Editing a nanobody against an ATP synthase delta/epsilon domain

The target is the ATP synthase F1 complex delta/epsilon subunit N-terminal domain-containing protein from Kiritimatiellales.

Target sequence: MAKLLRVKLITPQEVAFDGTAVAVTIPAETGEMQVYQGHIPVLARIIKGIIRIENSKTFVVCFQADEGFFRVTPDEVSLLVDQVTPMSSGRS

Starting nanobody, numbered sequentially like the target: QVQLQESGGGLVQAGGSLRLSCAASERTDDIILMGWFRQGPGKEREFAAAIRLADGKTYYADSVKGRFTISRDNDKNTVYLQMNSLKPDDTAVYYCAAMLVFVLGLIPRAEMYDYWGQGTQVTVSS

This is the structural model for those sequences.
């Protein structure tokens, strides 16, 4: 079994995503970054862009996000952004 | 695998009340939200109410807001749907459902729920 990340994407007003994921793609200020389980710890800023959360091959969620920051541990990703707008989500 | 068991359905006169229960078998660590859908005769299944287990935030369909109250007892892995001021249009099979992945804006979408109960019949007579 692949180990999963616990992912939480929040704004000051609401939770946008809470669940597990195989991968998270983040528009970090240093460049686009993709995170899988086991990633070294990171604390960095998010620039305006697309956050992509891949729960599985058939369940991917995308959010247009404003500025924020994110924290990575080997098993968790927390993202706090000023605003999010859902772009696409699909479950087959 | 989580199993959901509904109880509390039945026959009631219009204006009356019923309380539905849904117990999760165990191992609910990954369940983020639990709720209720309903399917009336000849209709598609529709969202009724849901509650986020961690913080108790509730969500209601407009058709039941003010009449139905969803609540939780995390110690028993159980959610409840208190249905007051029942109308004949509330007649339906009520299904308990559980969501492992919370996505803002998709709570009413049945395809977002991973586990389902067998359903319990609620019949509201005139």

All structures and binding effects here are computed, and none is measured.

The first trial is L100Y/Y113W, and the binder is predicted to bind less well than the baseline, meaning the best design so far. Both positions are in CDR3. L100 only grazes target D18 and G19, and the larger tyrosine extends that light touch to T20 and N55. Tryptophan loses the faint contact Y113 has with target R91. The added bulk seems to buy no firm packing at either site, and the starting design stays.

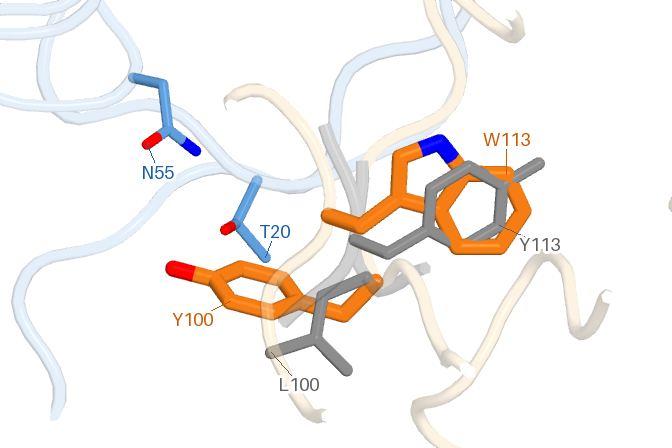
L100Y/Y113W near target T20 and N55, with old side chains gray, new ones orange and target residues blue. In every panel, a dashed line is a polar contact in that particular model; only those that persist from model to model count as bonds in the text.

Y113F alone is classed as strongly affinity-reducing in the prediction and is dropped. It removes only a hydroxyl from a residue that just brushes target R91, yet the complex can no longer be modelled with confidence. So light a contact doesn't explain the effect.

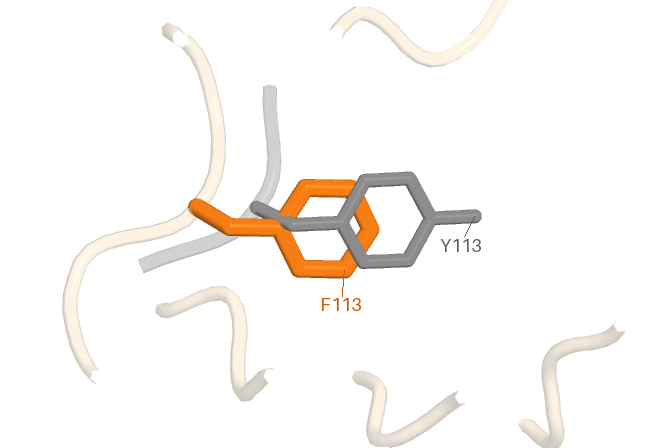
Y113F, with no target residue close enough to draw.

The predicted outcome of L33A is a gain in binding, so it becomes the baseline. Neither leucine nor alanine at this CDR1 position touches the target steadily. Any benefit is presumably indirect, perhaps through how the loops settle around a smaller side chain. In this model, binder I32 rests on target D18 and binder R52 on target V15, while binder D114 no longer has its salt bridge to target R91.

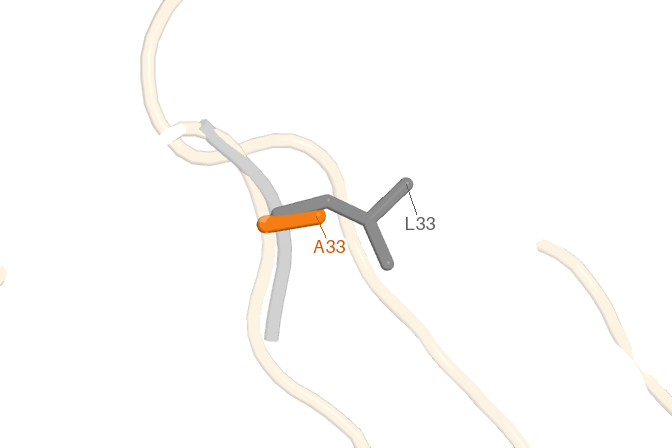
L33A, with no target residue within drawing range.

In the I32K/V103Y/D114Q variant, the modelled interaction is greatly weakened, and the baseline stands. No reliable pose emerges. V103, in CDR3, normally packs against target F17 and V61, where tyrosine may be too large. However, the edits also put a positive charge at 32 and remove a negative one at 114, so the cause is unresolved.

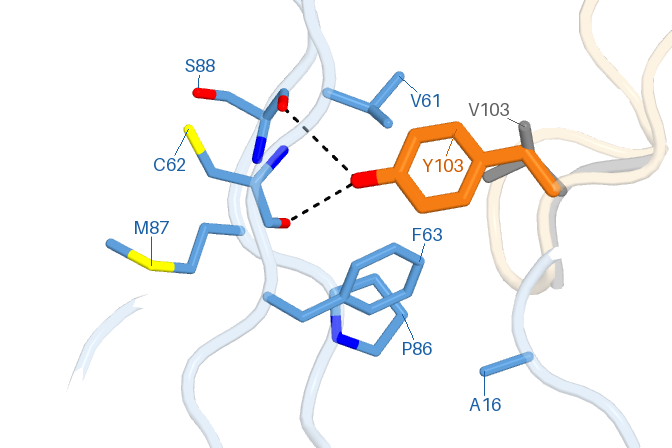
V103Y among target residues including A16, V61, F63 and P86.

With L104K, predicted affinity falls, and the edit is discarded. This CDR3 leucine packs on target E14, A16 and P86, and its backbone hydrogen-bonds to that of A16. Lysine keeps the backbone bond and adds a salt bridge to E14, but loses P86. An exposed charge pair competes with water, and here it apparently cannot make up for the leucine's fit.

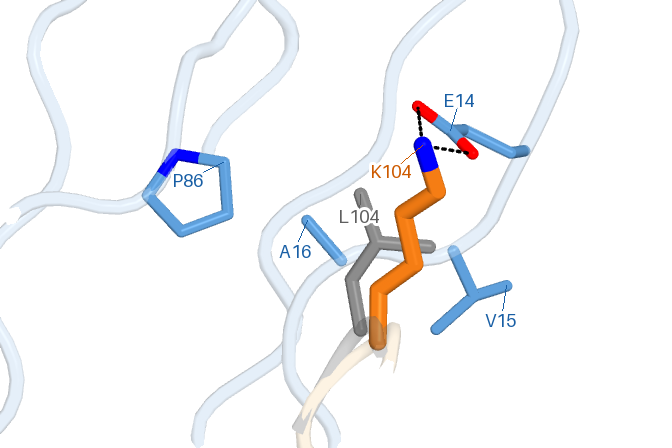
L104K beside target E14, V15, A16 and P86.

In silico, D30R should leave affinity about the same, and it isn't adopted. Neither side chain at this CDR1 site makes a lasting contact with the target, which probably explains why even a charge reversal matters so little.

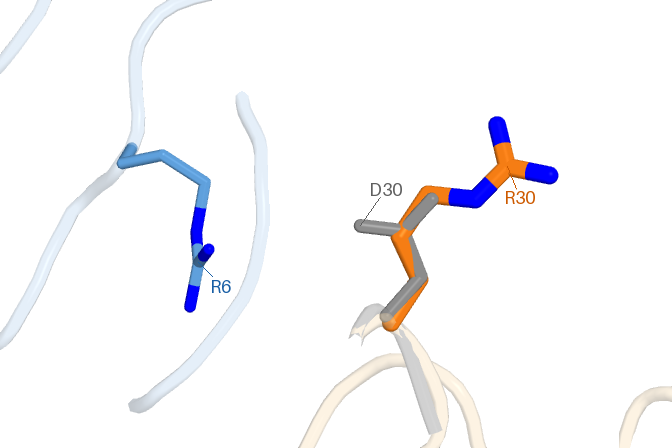
D30R with target R6.

Carrying I32L, the binder is predicted to be impaired, so isoleucine stays. Both isomers pack against target D18, and binder V101 even picks up target G19. The contacts don't account for the loss, though the different branching might affect the shape of CDR1.

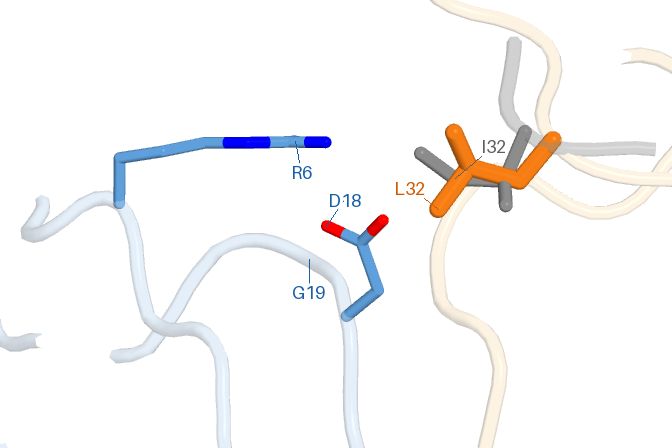
I32L near target R6, D18 and G19.

The prediction classes I32H/F102V/V103L as strongly affinity-reducing, and it is set aside without a trustworthy pose. In the baseline, CDR3 residue F102 lies on target V15 and shares a backbone hydrogen bond with target D18. Valine removes that ring while leucine lengthens the neighbor facing target F17 and V61. Either could upset the fit, as could histidine at 32.

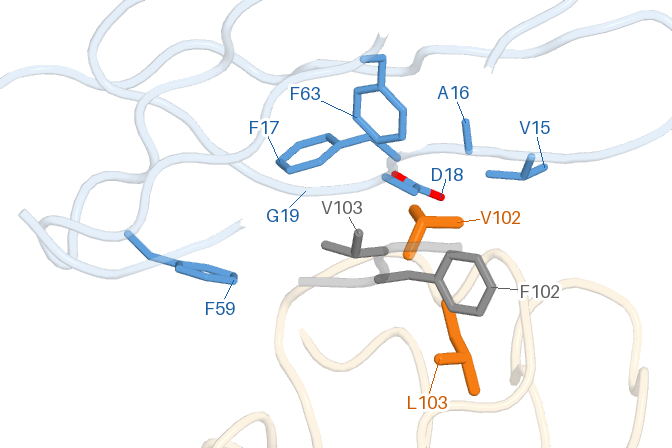
V103L and F102V laid onto the earlier design's pose, near target V15, F17, D18 and F59.

For L100Y/F102Q/D114V, the computed outcome is a large loss of binding, and nothing is kept. The binder's placement is again uncertain. Positions 100 and 114 have little or no target contact in the baseline, which makes the polar glutamine replacing the ring on target V15 a plausible suspect, though it isn't tested alone.

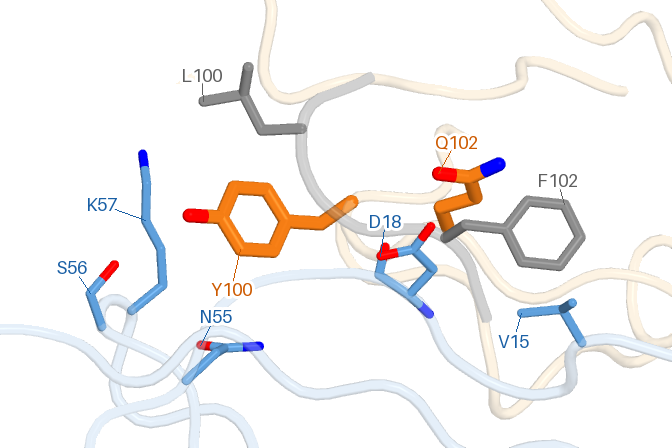
F102Q and L100Y near target V15, D18 and N55.

In the M99R/V101I/M112E variant, the predicted interaction is much weaker, so the baseline holds. No dependable pose is found for these CDR3 edits. M99 has no steady contact, but V101 packs on target F17 and M112 on target F59. A glutamate is a poor partner for an aromatic face, and the larger isoleucine or the new arginine could also contribute.

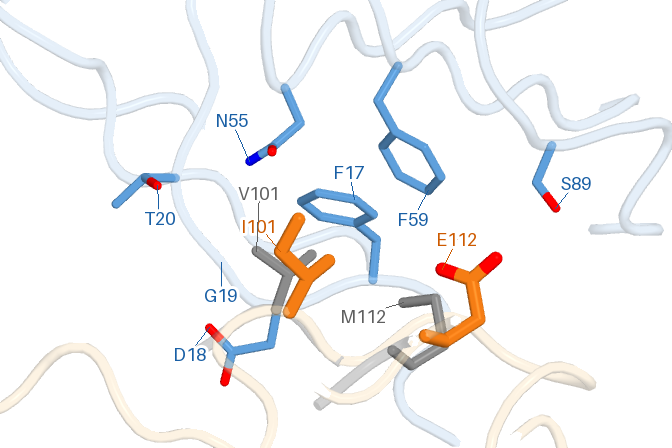
V101I and M112E near target F17, N55 and F59.

With L100I/F102V/L104A, expected affinity drops sharply, and the variant is rejected. The model cannot settle on a pose. Besides reshaping peripheral L100, the edits shrink the side chains covering target V15 and target E14, A16 and P86, probably leaving too little hydrophobic surface to bury.

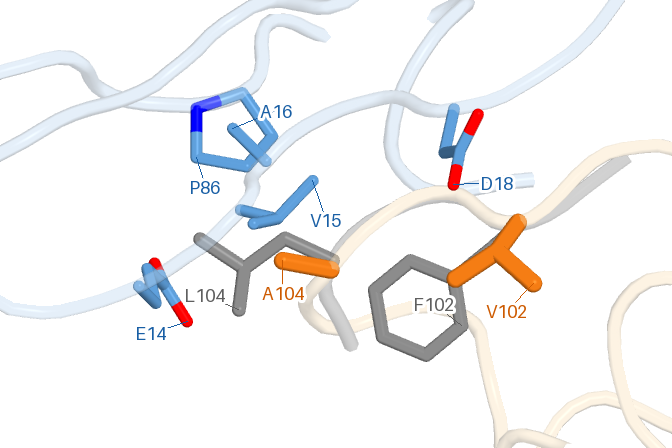
L104A and F102V beside target E14, V15, A16, D18 and P86.

In silico, I32L/F102L/L106R should lower affinity, so the baseline is retained. L32 still meets target D18, and L102 keeps its backbone bond to it, but both 102 and R52 lose target V15. In CDR3, L106 grazes target S89, and arginine extends only lightly to F59, V61 and M87. Uncovering V15 may hurt, although I32L is already unfavorable alone.

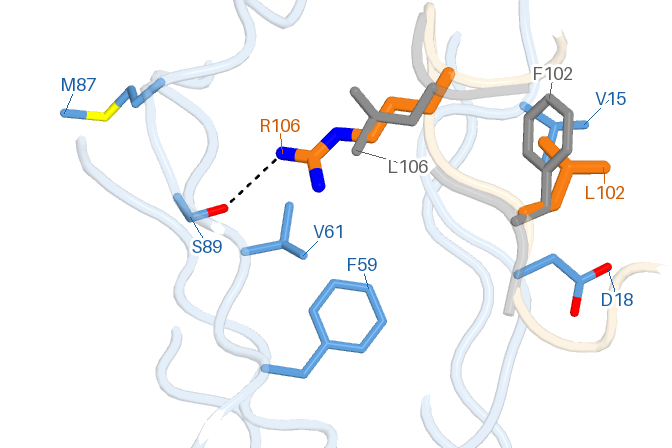
F102L and L106R near target V15, D18, V61 and S89.

Carrying I32Y/F102L/L104M, the binder is predicted to be severely impaired and goes no further. Y32 packs on target D18, L102 on V15 and D18, and M104 adds target F63 to the leucine's partners. The backbone bonds survive, while binder R52 loses target V15. These contacts hardly explain so large a drop, and they show that touching more residues need not mean a better fit.

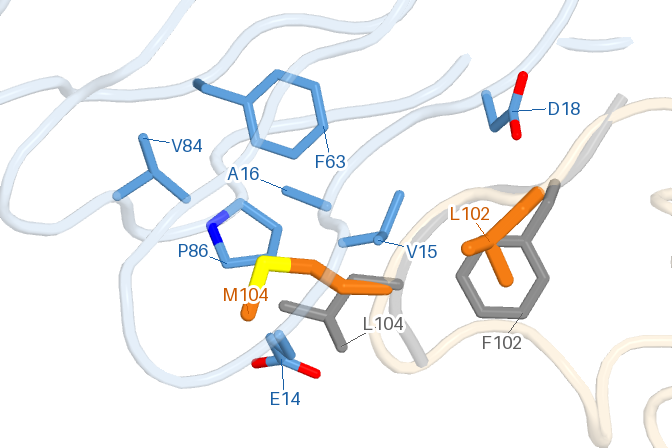
L104M and F102L among target V15, A16, D18, F63 and P86.

V101L/L104H is computed to be strongly affinity-reducing and is also left behind. L101 reaches beyond target F17 to N55 and F59. H104 hydrogen-bonds to target E14 but gives up P86, and R52 again leaves target V15. The trade at 104 resembles that of lysine, suggesting that a polar bond to E14 is a poor substitute for leucine, though V101L may share the cost.

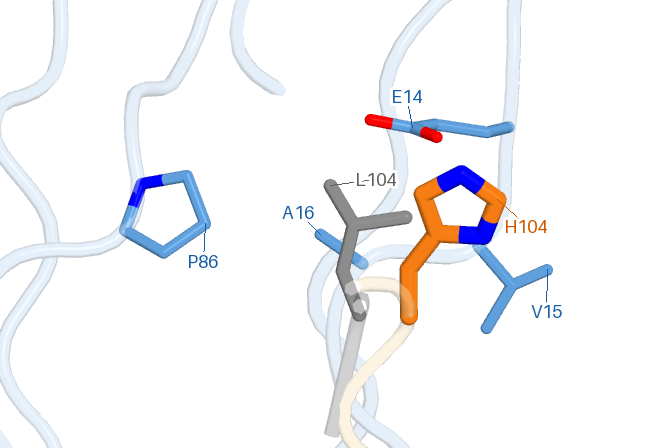
L104H beside target E14, V15, A16 and P86.

The modelled outcome of V103F/D114Y is a large loss of binding, with no convincing pose, so the baseline is unchanged. D114 has no steady contact to lose, whereas V103 sits against target F17 and V61. Tyrosine, leucine and phenylalanine at 103 all accompany large losses. That suggests limited room, but each comes with other edits.

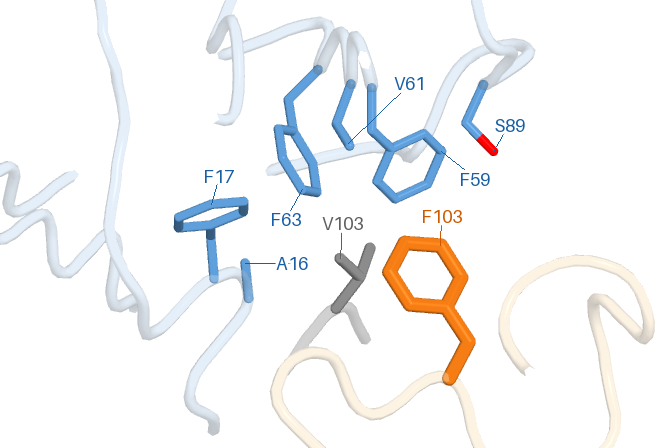
V103F laid onto the earlier design's pose, near target F17, F59, V61 and F63.

In the R52Y/P108G variant, the predicted interaction is strengthened, and it becomes the baseline. In CDR2, tyrosine keeps the arginine's packing on target V15 and also packs against and hydrogen-bonds to target D18. A ring tipped with a hydroxyl suits a hydrophobic residue lying near a carboxylate. Position 108 makes no steady contact before or after, but glycine could loosen CDR3 usefully, so the credit can't be divided.

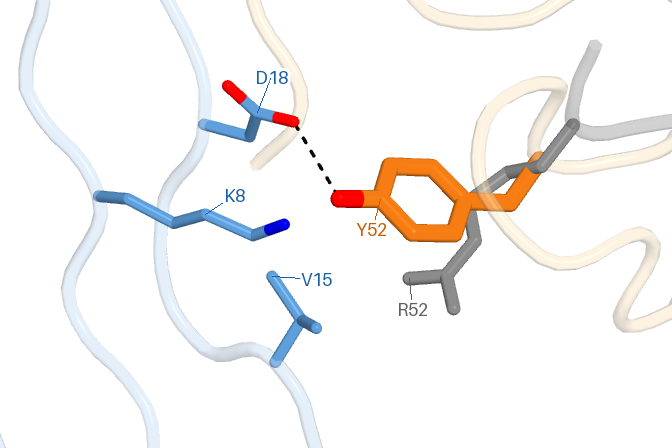
R52Y near target K8, V15 and D18.

With I32K/G105A/L106R, predicted affinity rises, and all three edits carry forward. K32 retains the packing on target D18 and adds a salt bridge. Alanine's methyl meets target P86, where glycine had no steady contact. R106 trades the leucine's contact with target S89 for packing on V61 and a hydrogen bond to the backbone of V60. Binder F102 also gains packing on D18. I32K and L106R each appeared in an unfavorable combination earlier, so their value may depend on the surrounding residues.

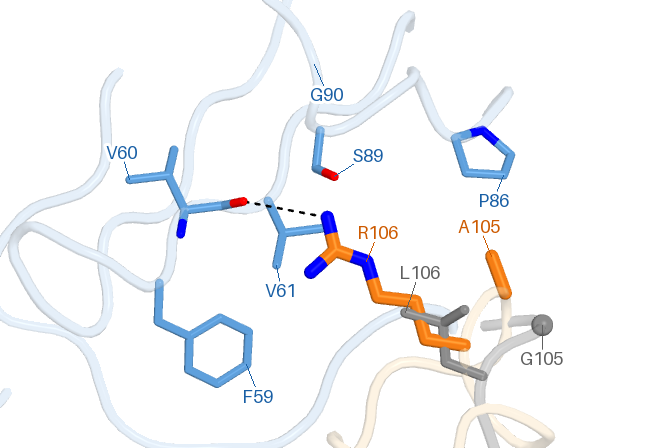
L106R and G105A near target V60, V61, P86 and S89.

In silico, F102Y should not appreciably alter affinity, so phenylalanine stays. Tyrosine preserves the packing on target V15 and D18 and the backbone bond to D18. The ring appears to do the work, with the hydroxyl finding no new partner.

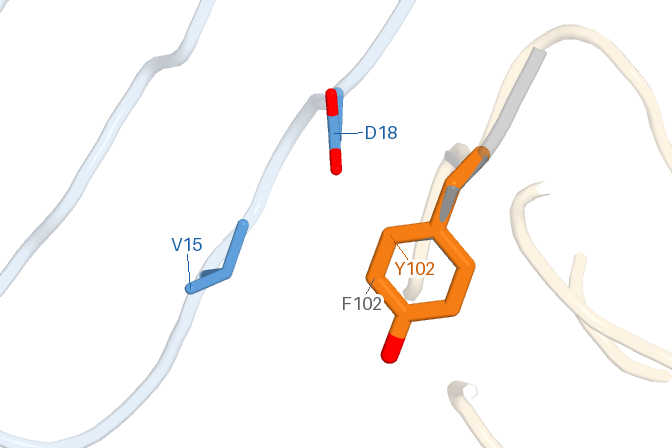
F102Y beside target V15 and D18.

The best design overall carries I32K/L33A/R52Y/G105A/L106R/P108G. It is predicted to bind far better than the start, with a confidently modelled interface.

Final sequence: QVQLQESGGGLVQAGGSLRLSCAASERTDDIKAMGWFRQGPGKEREFAAAIYLADGKTYYADSVKGRFTISRDNDKNTVYLQMNSLKPDDTAVYYCAAMLVFVLARIGRAEMYDYWGQGTQVTVSS

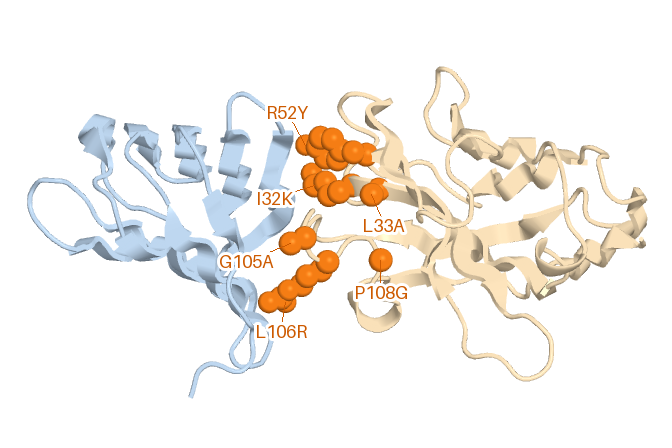
The final complex, with the target pale blue, the binder pale orange and side chains that differ from the start as orange spheres.

For this target, the predictions favor a CDR3 lying along the strand from E14 to D18, held by backbone hydrogen bonds from binder 102 to target D18 and from binder 104 to target A16. They favor an aromatic ring at 102 over target V15 and leucine at 104. Compact valines at 101 and 103, together with M112, cover the hydrophobic patch of target F17, F59 and V61.

Around that core, the favored binder surrounds target D18 with K32 and Y52, sets A105 against target P86, and uses R106 and K57 to reach the backbones of target V60 and Q13. These contacts are modelled together, and none is tested in isolation. Away from the contacts, alanine is preferred at 33 and tyrosine at 113.

The predictions argue against trading L104 for a polar link to target E14 and against leucine at 32. Less certainly, since those edits come in groups, they discourage removing the ring at 102, enlarging 101 or 103, and putting a charge at 112.